The target was a DUF1871 domain-containing protein from Bacillales, and the sequence used may be just one domain of it.

Target sequence: MNTAEMNTQLVLLLKKWDPFKVGPNHYDTEIADVIQATHSTEDSKHLAGAIQHIYEFSFEEFIPFIHCEVIAEKLLHIKNQASCSL

The starting design was a helical minibinder of 80 residues: MAFEVLEEFKREFESLAEKYNLSEKEKLIFRREIKTTAREILRRLMGGESEEEIAREIREELRQFLIDLLRDALEDKARQ

Predicted starting complex, target first:
Amino acid sequence: MNTAEMNTQLVLLLKKWDPFKVGPNHYDTEIADVIQATHSTEDSKHLAGAIQHIYEFSFEEFIPFIHCEVIAEKLLHIKNQASCSL
Amino acid sequence: MAFEVLEEFKREFESLAEKYNLSEKEKLIFRREIKTTAREILRRLMGGESEEEIAREIREELRQFLIDLLRDALEDKARQ
């Protein structure tokens, strides 16, 4: 899986997540920032913190850290699958 | 100037939210848009862009955003 295909899967996951229930198309800025963070870390707790910070800053609304951890683990799983591609 | 445009649209949204009984969903979408636009204004100012040009462009963008937000909200109400 090349980088473009991986980023497409990351975007789809994040759009489906919709943590504030405002619809999948209201997160473009946040999704771009999270994708960049996903490429910059291998640690799910660091990524979860970045996700929490990015979304809570924009929306001024809290997200439980455990929810961000679940998403971070899924994002890293997709990245790890791409890294193992033939 | 450019940040004053944001205050203008906050007041306009408050009026629209009351007039059309907008939900917490629309309020959250608007709040996020204002926050991200403020960050964009600051970045463009630090990049040396004219505040007058930023204000003009942001006003156009936010006006279109409010039109779209209201249209979507009213369509959602009509489906209920």

The site on the target combined an acidic helical stretch (Tyr27 to Glu30, plus Asp33), a second helical stretch (Phe57, Ser58, Phe59) and loops carrying Phe20, Lys21, Val22, His26, Glu60 and Glu61. The binder faced it with helix 2. None of these binders was made or assayed, so every structure and binding effect here is a prediction. Each round was compared with the reference, the best design up to that point.

## Round 1: R31E

R31E was strongly disfavored by the calculation. Binder Arg31 had formed salt bridges with target Glu60 and Glu61 and hydrogen-bonded to the Phe59 backbone. The variant could not be placed reliably, probably because glutamate brought negative charge up against those carboxylates.

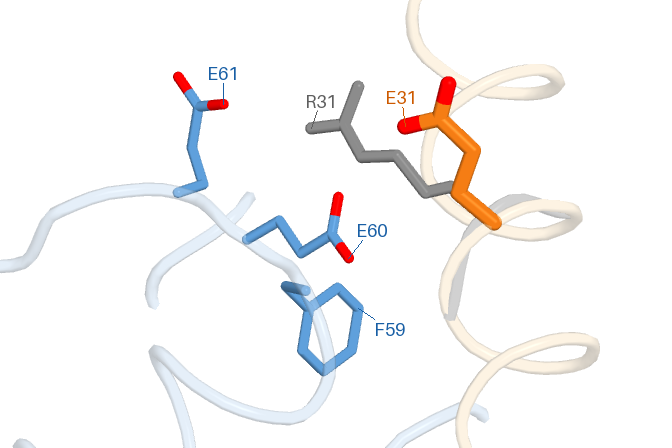
R31E overlaid on the reference pose near target Phe59, Glu60 and Glu61, with the old side chain gray, the new one orange and target residues blue. Each close-up shows one of several predicted models, with close polar atoms joined by dashes; the text counts only contacts that most of the models share.

## Round 2: L28Y/I29V/R32H

With L28Y/I29V/R32H, computed binding went down sharply. Binder Leu28 had rested against target Phe20, Val22 and Phe59, and Ile29 against Val22 and His26, while Arg32 had paired with target Glu30. No dependable pose emerged. Histidine lacks arginine's reach and steady charge, but any of the swaps could have been responsible.

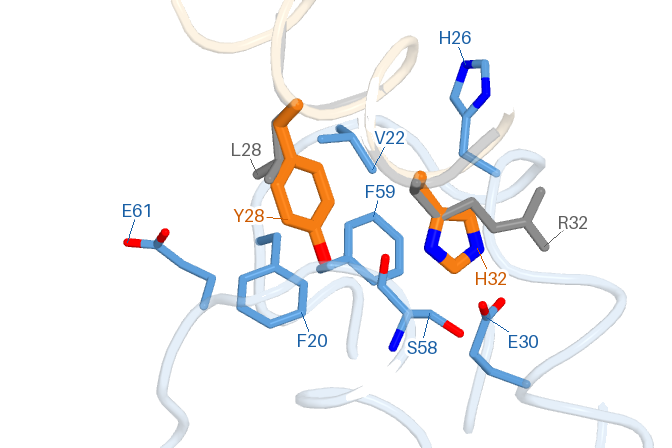
R32H and L28Y overlaid on the reference pose, near target Phe20, Val22, Glu30 and Phe59.

## Round 3: N21Q/T36V

N21Q/T36V was predicted to improve binding. Binder position 21, in a loop, made no lasting target contact either way. Binder Thr36 had only grazed target Glu30 and Ser58, whereas Val36 settled against Thr29. Trading a hydroxyl for a methyl plausibly improved the packing, though neither swap was tested alone. This design became the reference.

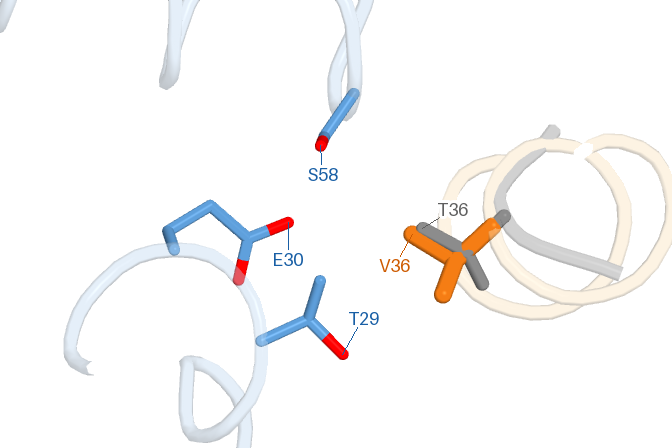
T36V beside target Thr29, Glu30 and Ser58.

## Round 4: L28Y/R31L/V36T

L28Y/R31L/V36T scored far below the reference. Its binding mode was unresolved. Tyrosine added bulk and a hydroxyl at the target's hydrophobic patch, leucine could not pair with target Glu60 or Glu61, and threonine reversed the swap that had brought contact with target Thr29. Their separate costs were unknown.

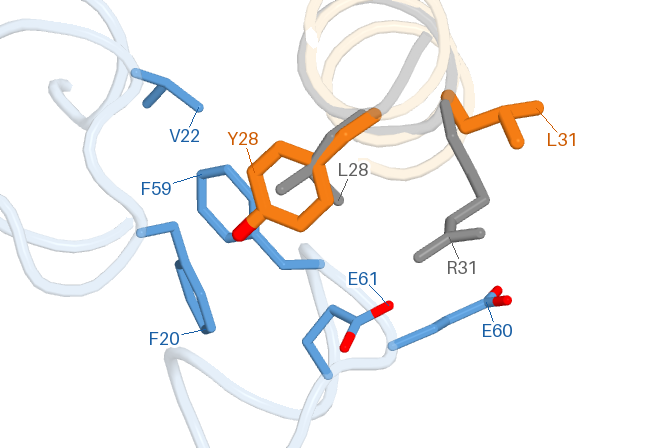
R31L and L28Y superposed on the reference pose, with target Phe20, Val22, Phe59, Glu60 and Glu61.

## Round 5: L28F/R31H/R39T

Predicted affinity decreased steeply with L28F/R31H/R39T. Binder Arg39 had formed a salt bridge with target Asp33 and lain against Phe57. The variant, whose placement was uncertain, gave up two arginines facing acidic residues and put a ring in place of binder Leu28. Lost charge pairing or crowding might explain the drop.

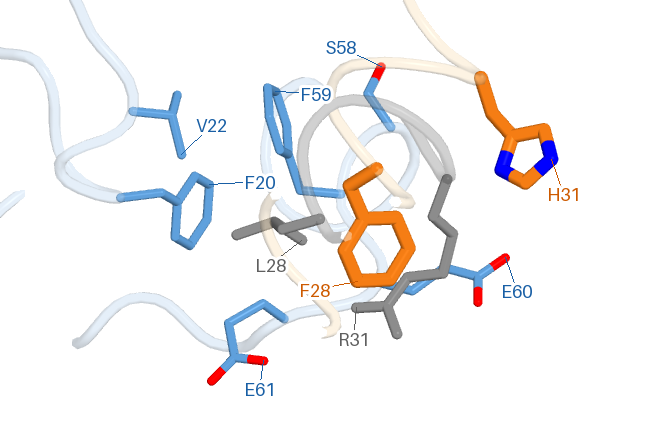
L28F and R31H near target Phe20, Val22, Phe59, Glu60 and Glu61.

## Round 6: I29V

I29V was predicted to impair binding severely. Binder Val29 still touched target Val22 and His26, as isoleucine had, but neighboring Leu28 lost its contact with target Val22. Removing a single carbon may have loosened this hydrophobic cluster, although the contacts changed little for so large an effect.

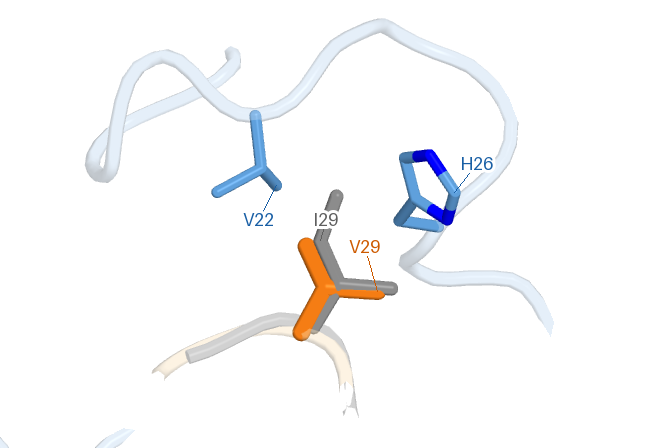
I29V next to target Val22 and His26.

## Round 7: E24R

Computed binding went up with E24R. Binder Glu24 had made no persistent target contact, while Arg24 reached target Glu61 and formed a salt bridge. The likely benefit was that a long, positive side chain replaced a negative one near the acidic loop. The swap was carried into the new reference.

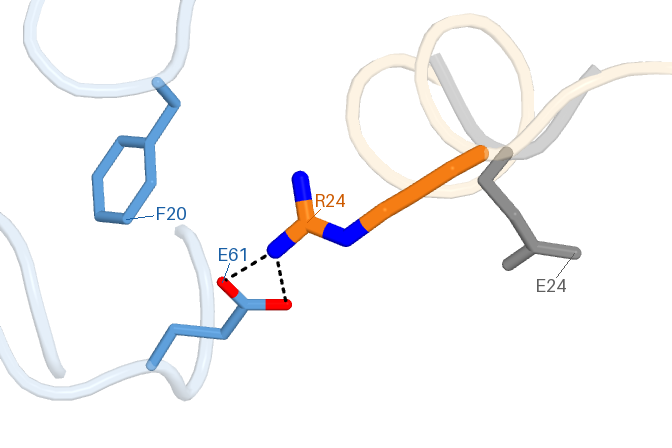
E24R with target Phe20 and Glu61.

## Round 8: R24K/R32Y/K35H

The calculation heavily disfavored R24K/R32Y/K35H. In the reference, binder Arg32 had hydrogen-bonded to target Thr29 and the His26 backbone, paired with Glu30 and lain across Ser58 and Phe59. Binder Lys35 had paired with target Glu60. The variant lacked a trustworthy pose. It kept the charge at position 24 but largely gave it up at 32 and 35, a plausible cost on this acidic surface.

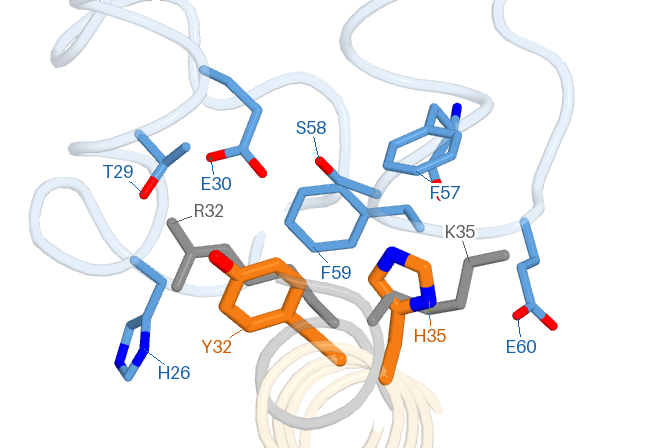
R32Y and K35H near target His26, Thr29, Glu30, Ser58 and Glu60.

## Round 9: R32K

R32K produced a large decrease in predicted affinity. Binder Lys32 kept the bond to the target His26 backbone and the salt bridge to Glu30, and added one to Asp28, while binder Arg31 gained contact with target Phe59. The hydrogen bond to target Thr29, however, disappeared. Charge alone seemed insufficient: arginine's flat guanidinium group can donate hydrogen bonds over a wider span than lysine's amine.

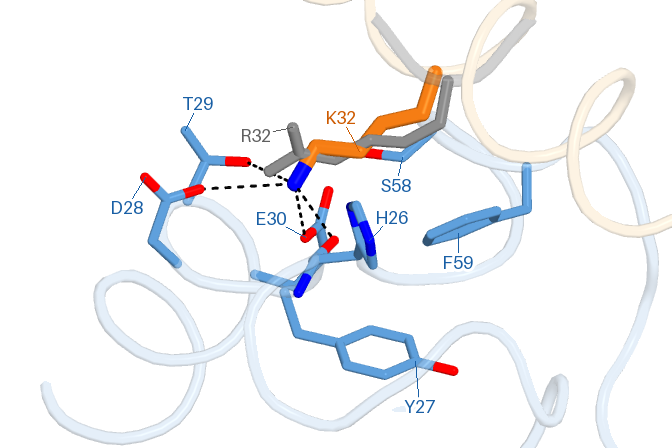
R32K among target His26, Asp28, Thr29, Glu30, Ser58 and Phe59.

## Round 10: K35N

K35N scored below the reference. Binder Lys35 had stretched along target Phe57, Ser58 and Glu60, forming a salt bridge with the last. Asn35 instead hydrogen-bonded to Glu60 and the Ser58 backbone. In this setting, the new bonds apparently did not repay the lost charge and packing.

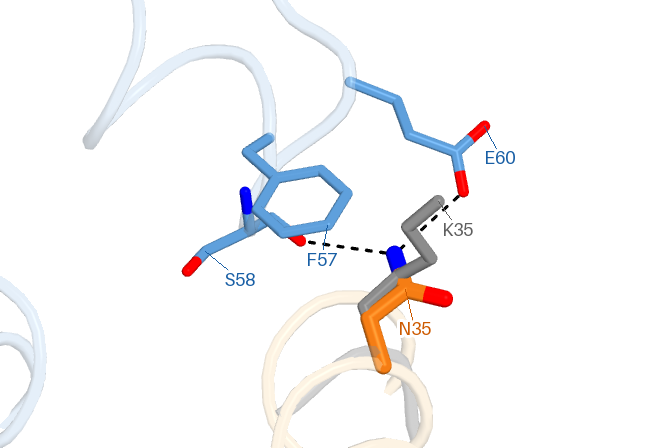
K35N beside target Phe57, Ser58 and Glu60.

## Round 11: R32W

Computed binding went down markedly with R32W. No credible complex was obtained. A rigid, neutral indole could not replace binder Arg32's salt bridge to target Glu30, and was unlikely to bond to both His26 and Thr29. Together with the lysine result, this suggested that the position needed arginine's shape as well as its charge.

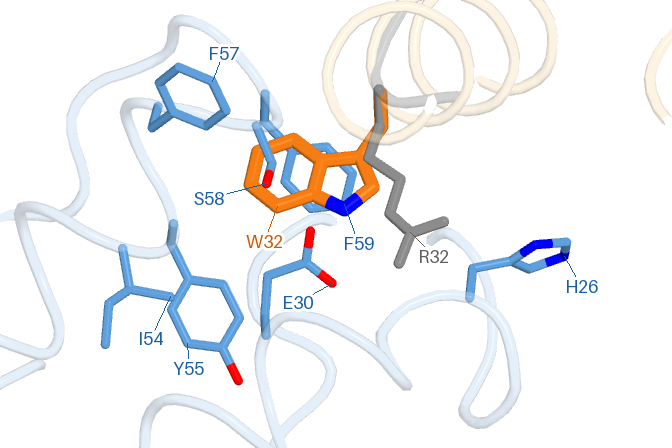
R32W overlaid on the reference pose, near target His26, Glu30, Tyr55, Ser58 and Phe59.

## Round 12: R31T/K35N

R31T/K35N left predicted affinity about unchanged. Binder Thr31 still touched target Glu60 but lost arginine's salt bridges and its bond to the Phe59 backbone. Binder Asn35 now bonded to the backbones of target Phe57 and Ser58 as well as to Glu60, and lay against Ser58. Binder Arg32 also gained packing against target Glu30.

Since K35N alone had scored lower, threonine seemed to offset its cost, perhaps by letting asparagine sit better. Arg31 was therefore replaceable in this context, but the reference was retained.

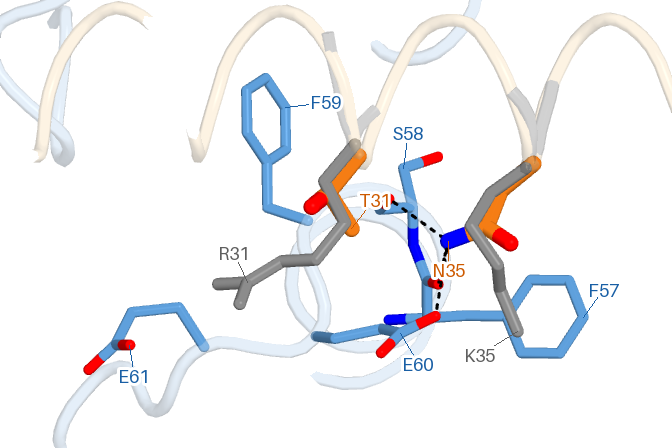
K35N and R31T along target Phe57, Ser58, Phe59, Glu60 and Glu61.

## Round 13: K25Y/R32L/V36A

K25Y/R32L/V36A was predicted to impair binding greatly. Binder Lys25 had leaned on target Val22, and Val36 on target Thr29. The variant found no clear position on the target. Leucine's inability to make Arg32's polar bonds was a likely cause, though the bulkier tyrosine and smaller alanine may have contributed.

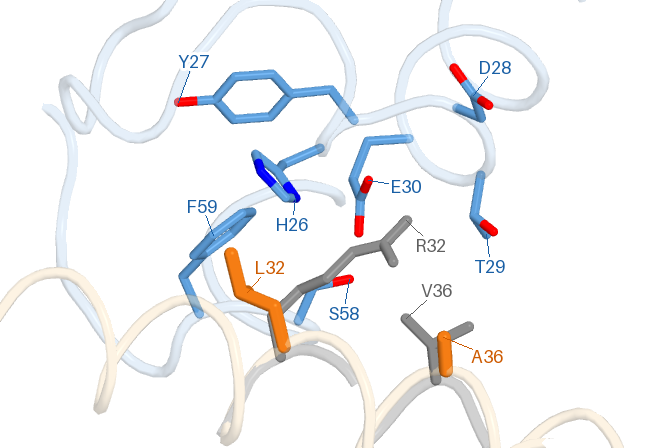
R32L and V36A superposed on the reference pose, near target His26, Thr29, Glu30 and Ser58.

## Round 14: I29H/R31T/K35G

I29H/R31T/K35G scored well below the reference, a large loss. Its pose was unreliable. Histidine put a polar ring where binder Ile29 had met target Val22 and His26, and glycine, which tends to destabilize helices, left no side chain to engage target Glu60. Threonine at 31 had been tolerated beside Asn35, but that partner was absent here.

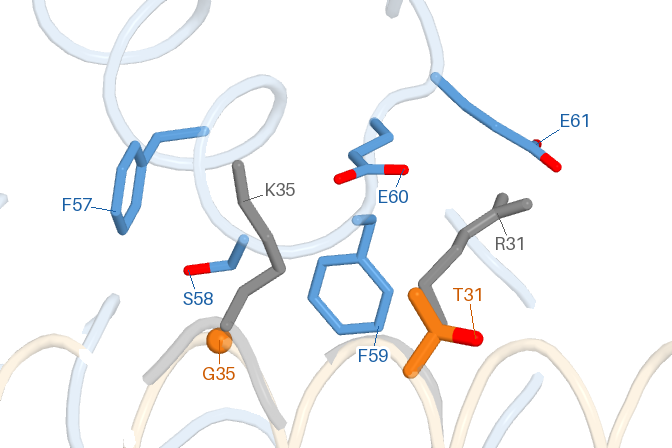
R31T and K35G overlaid on the reference pose, along target Phe57 to Glu61.

## Round 15: L28A/R31L/R32K

Predicted affinity decreased drastically with L28A/R31L/R32K. In this reference, binder Leu28 had touched target Val22 and Glu61, a span alanine was probably too short to cover, and leucine at 31 offered the acidic loop no charge. The binding mode was uncertain. R32K had been very costly alone, so the result said little about the other swaps.

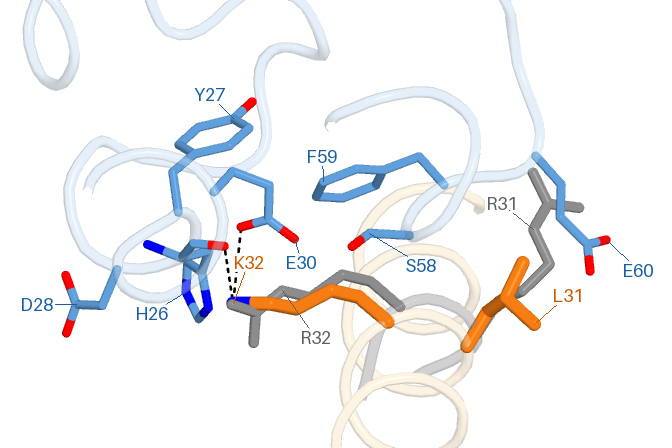
R32K and R31L near target His26, Asp28, Glu30, Phe59 and Glu60.

## Round 16: E14Q/K35N/E40D

E14Q/K35N/E40D was favored by the calculation. Binder positions 14, in helix 1, and 40, in helix 2, had no sustained target contact before or after. Binder Asn35 exchanged lysine's salt bridge for hydrogen bonds to target Glu60 and the Phe57 and Ser58 backbones, and stayed against Ser58. Binder Arg32 gained packing against target Glu30.

The same arrangement had appeared in round 12, and K35N alone had scored lower, so the contacts did not fully explain the gain. The accompanying swaps may have acted indirectly, through overall charge or helix positioning. All three were carried into the new reference.

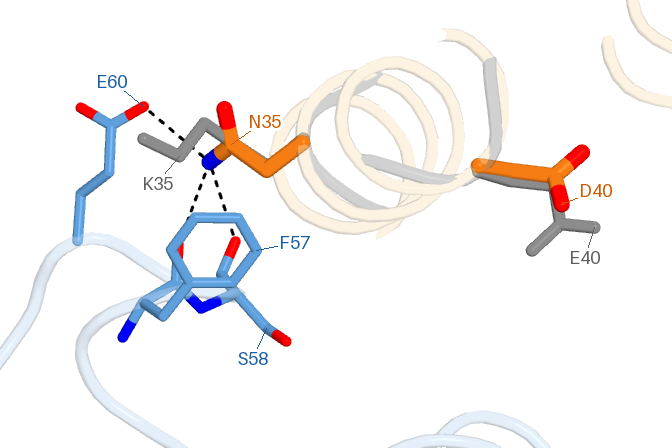
K35N and E40D, with target Phe57, Ser58 and Glu60.

## Round 17: E26W/G47A/E51D

E26W/G47A/E51D sent computed binding far down. Binder Glu26 and Gly47, in helix 2, and Glu51, in helix 3, had all lacked stable target contacts, yet the variant could not be positioned with confidence. The contacts offered no explanation, though a disturbed binder fold was one possibility.

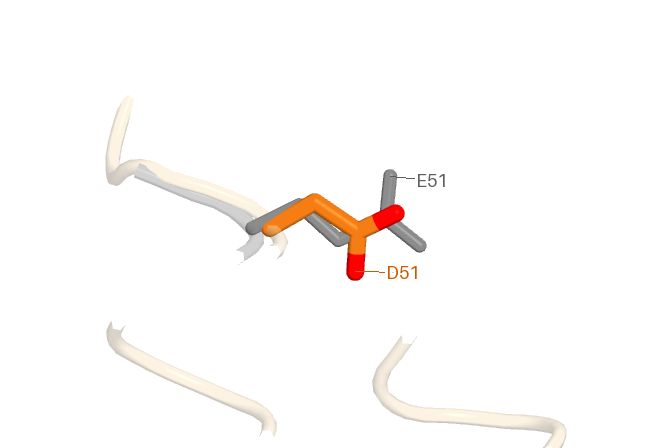
E51D overlaid on the reference pose, with no target residue close enough to be drawn.

## The resulting design

The best design came from round 16 and carried E14Q/N21Q/E24R/K35N/T36V/E40D. It scored far above the starting design, and its interface was predicted with confidence.

Final sequence: MAFEVLEEFKREFQSLAEKYQLSRKEKLIFRREINVTARDILRRLMGGESEEEIAREIREELRQFLIDLLRDALEDKARQ

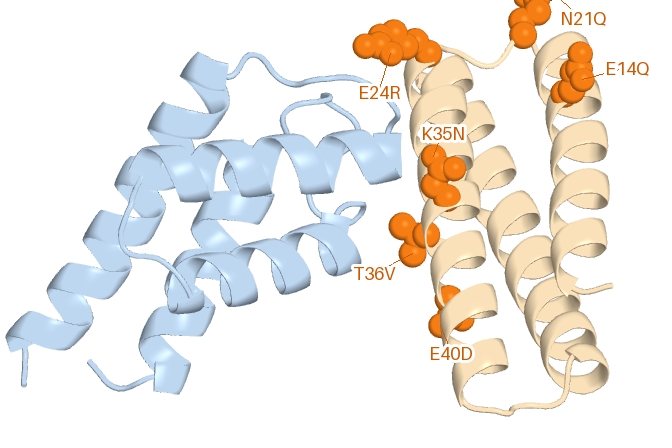
The whole final complex, with the target pale blue, the binder pale orange and side chains that differ from the start as orange spheres.

## What the predictions favored

The predictions favored a helix that met the target's acidic residues with long, positive side chains. Binder Arg32 had the strongest support, linking target His26, Thr29 and Glu30, and every variant that replaced it scored far lower. Arginine at 24 was favored over glutamate and paired with target Glu61. Arg31 engaged the same loop, although threonine was tolerated there alongside Asn35. Binder Arg39 paired with target Asp33 but was never tested alone.

Aliphatic packing complemented these charges. Binder Ile29, Leu28 and Lys25 gathered around target Val22, with Leu28 also reaching Phe59, and binder Val36 covered target Thr29. Of these, only position 29 was varied alone, and isoleucine was much preferred to valine. Binder position 35 suited a polar side chain facing target Ser58 and Glu60, either lysine or, with suitable accompanying swaps, asparagine.

The calculations argued against negative charge at binder position 31, lysine or tryptophan at 32, and shortening Ile29. Aromatics or alanine at 28 appeared only in combinations that scored poorly, which made them doubtful choices. Even positions away from the interface could not be assumed free to change.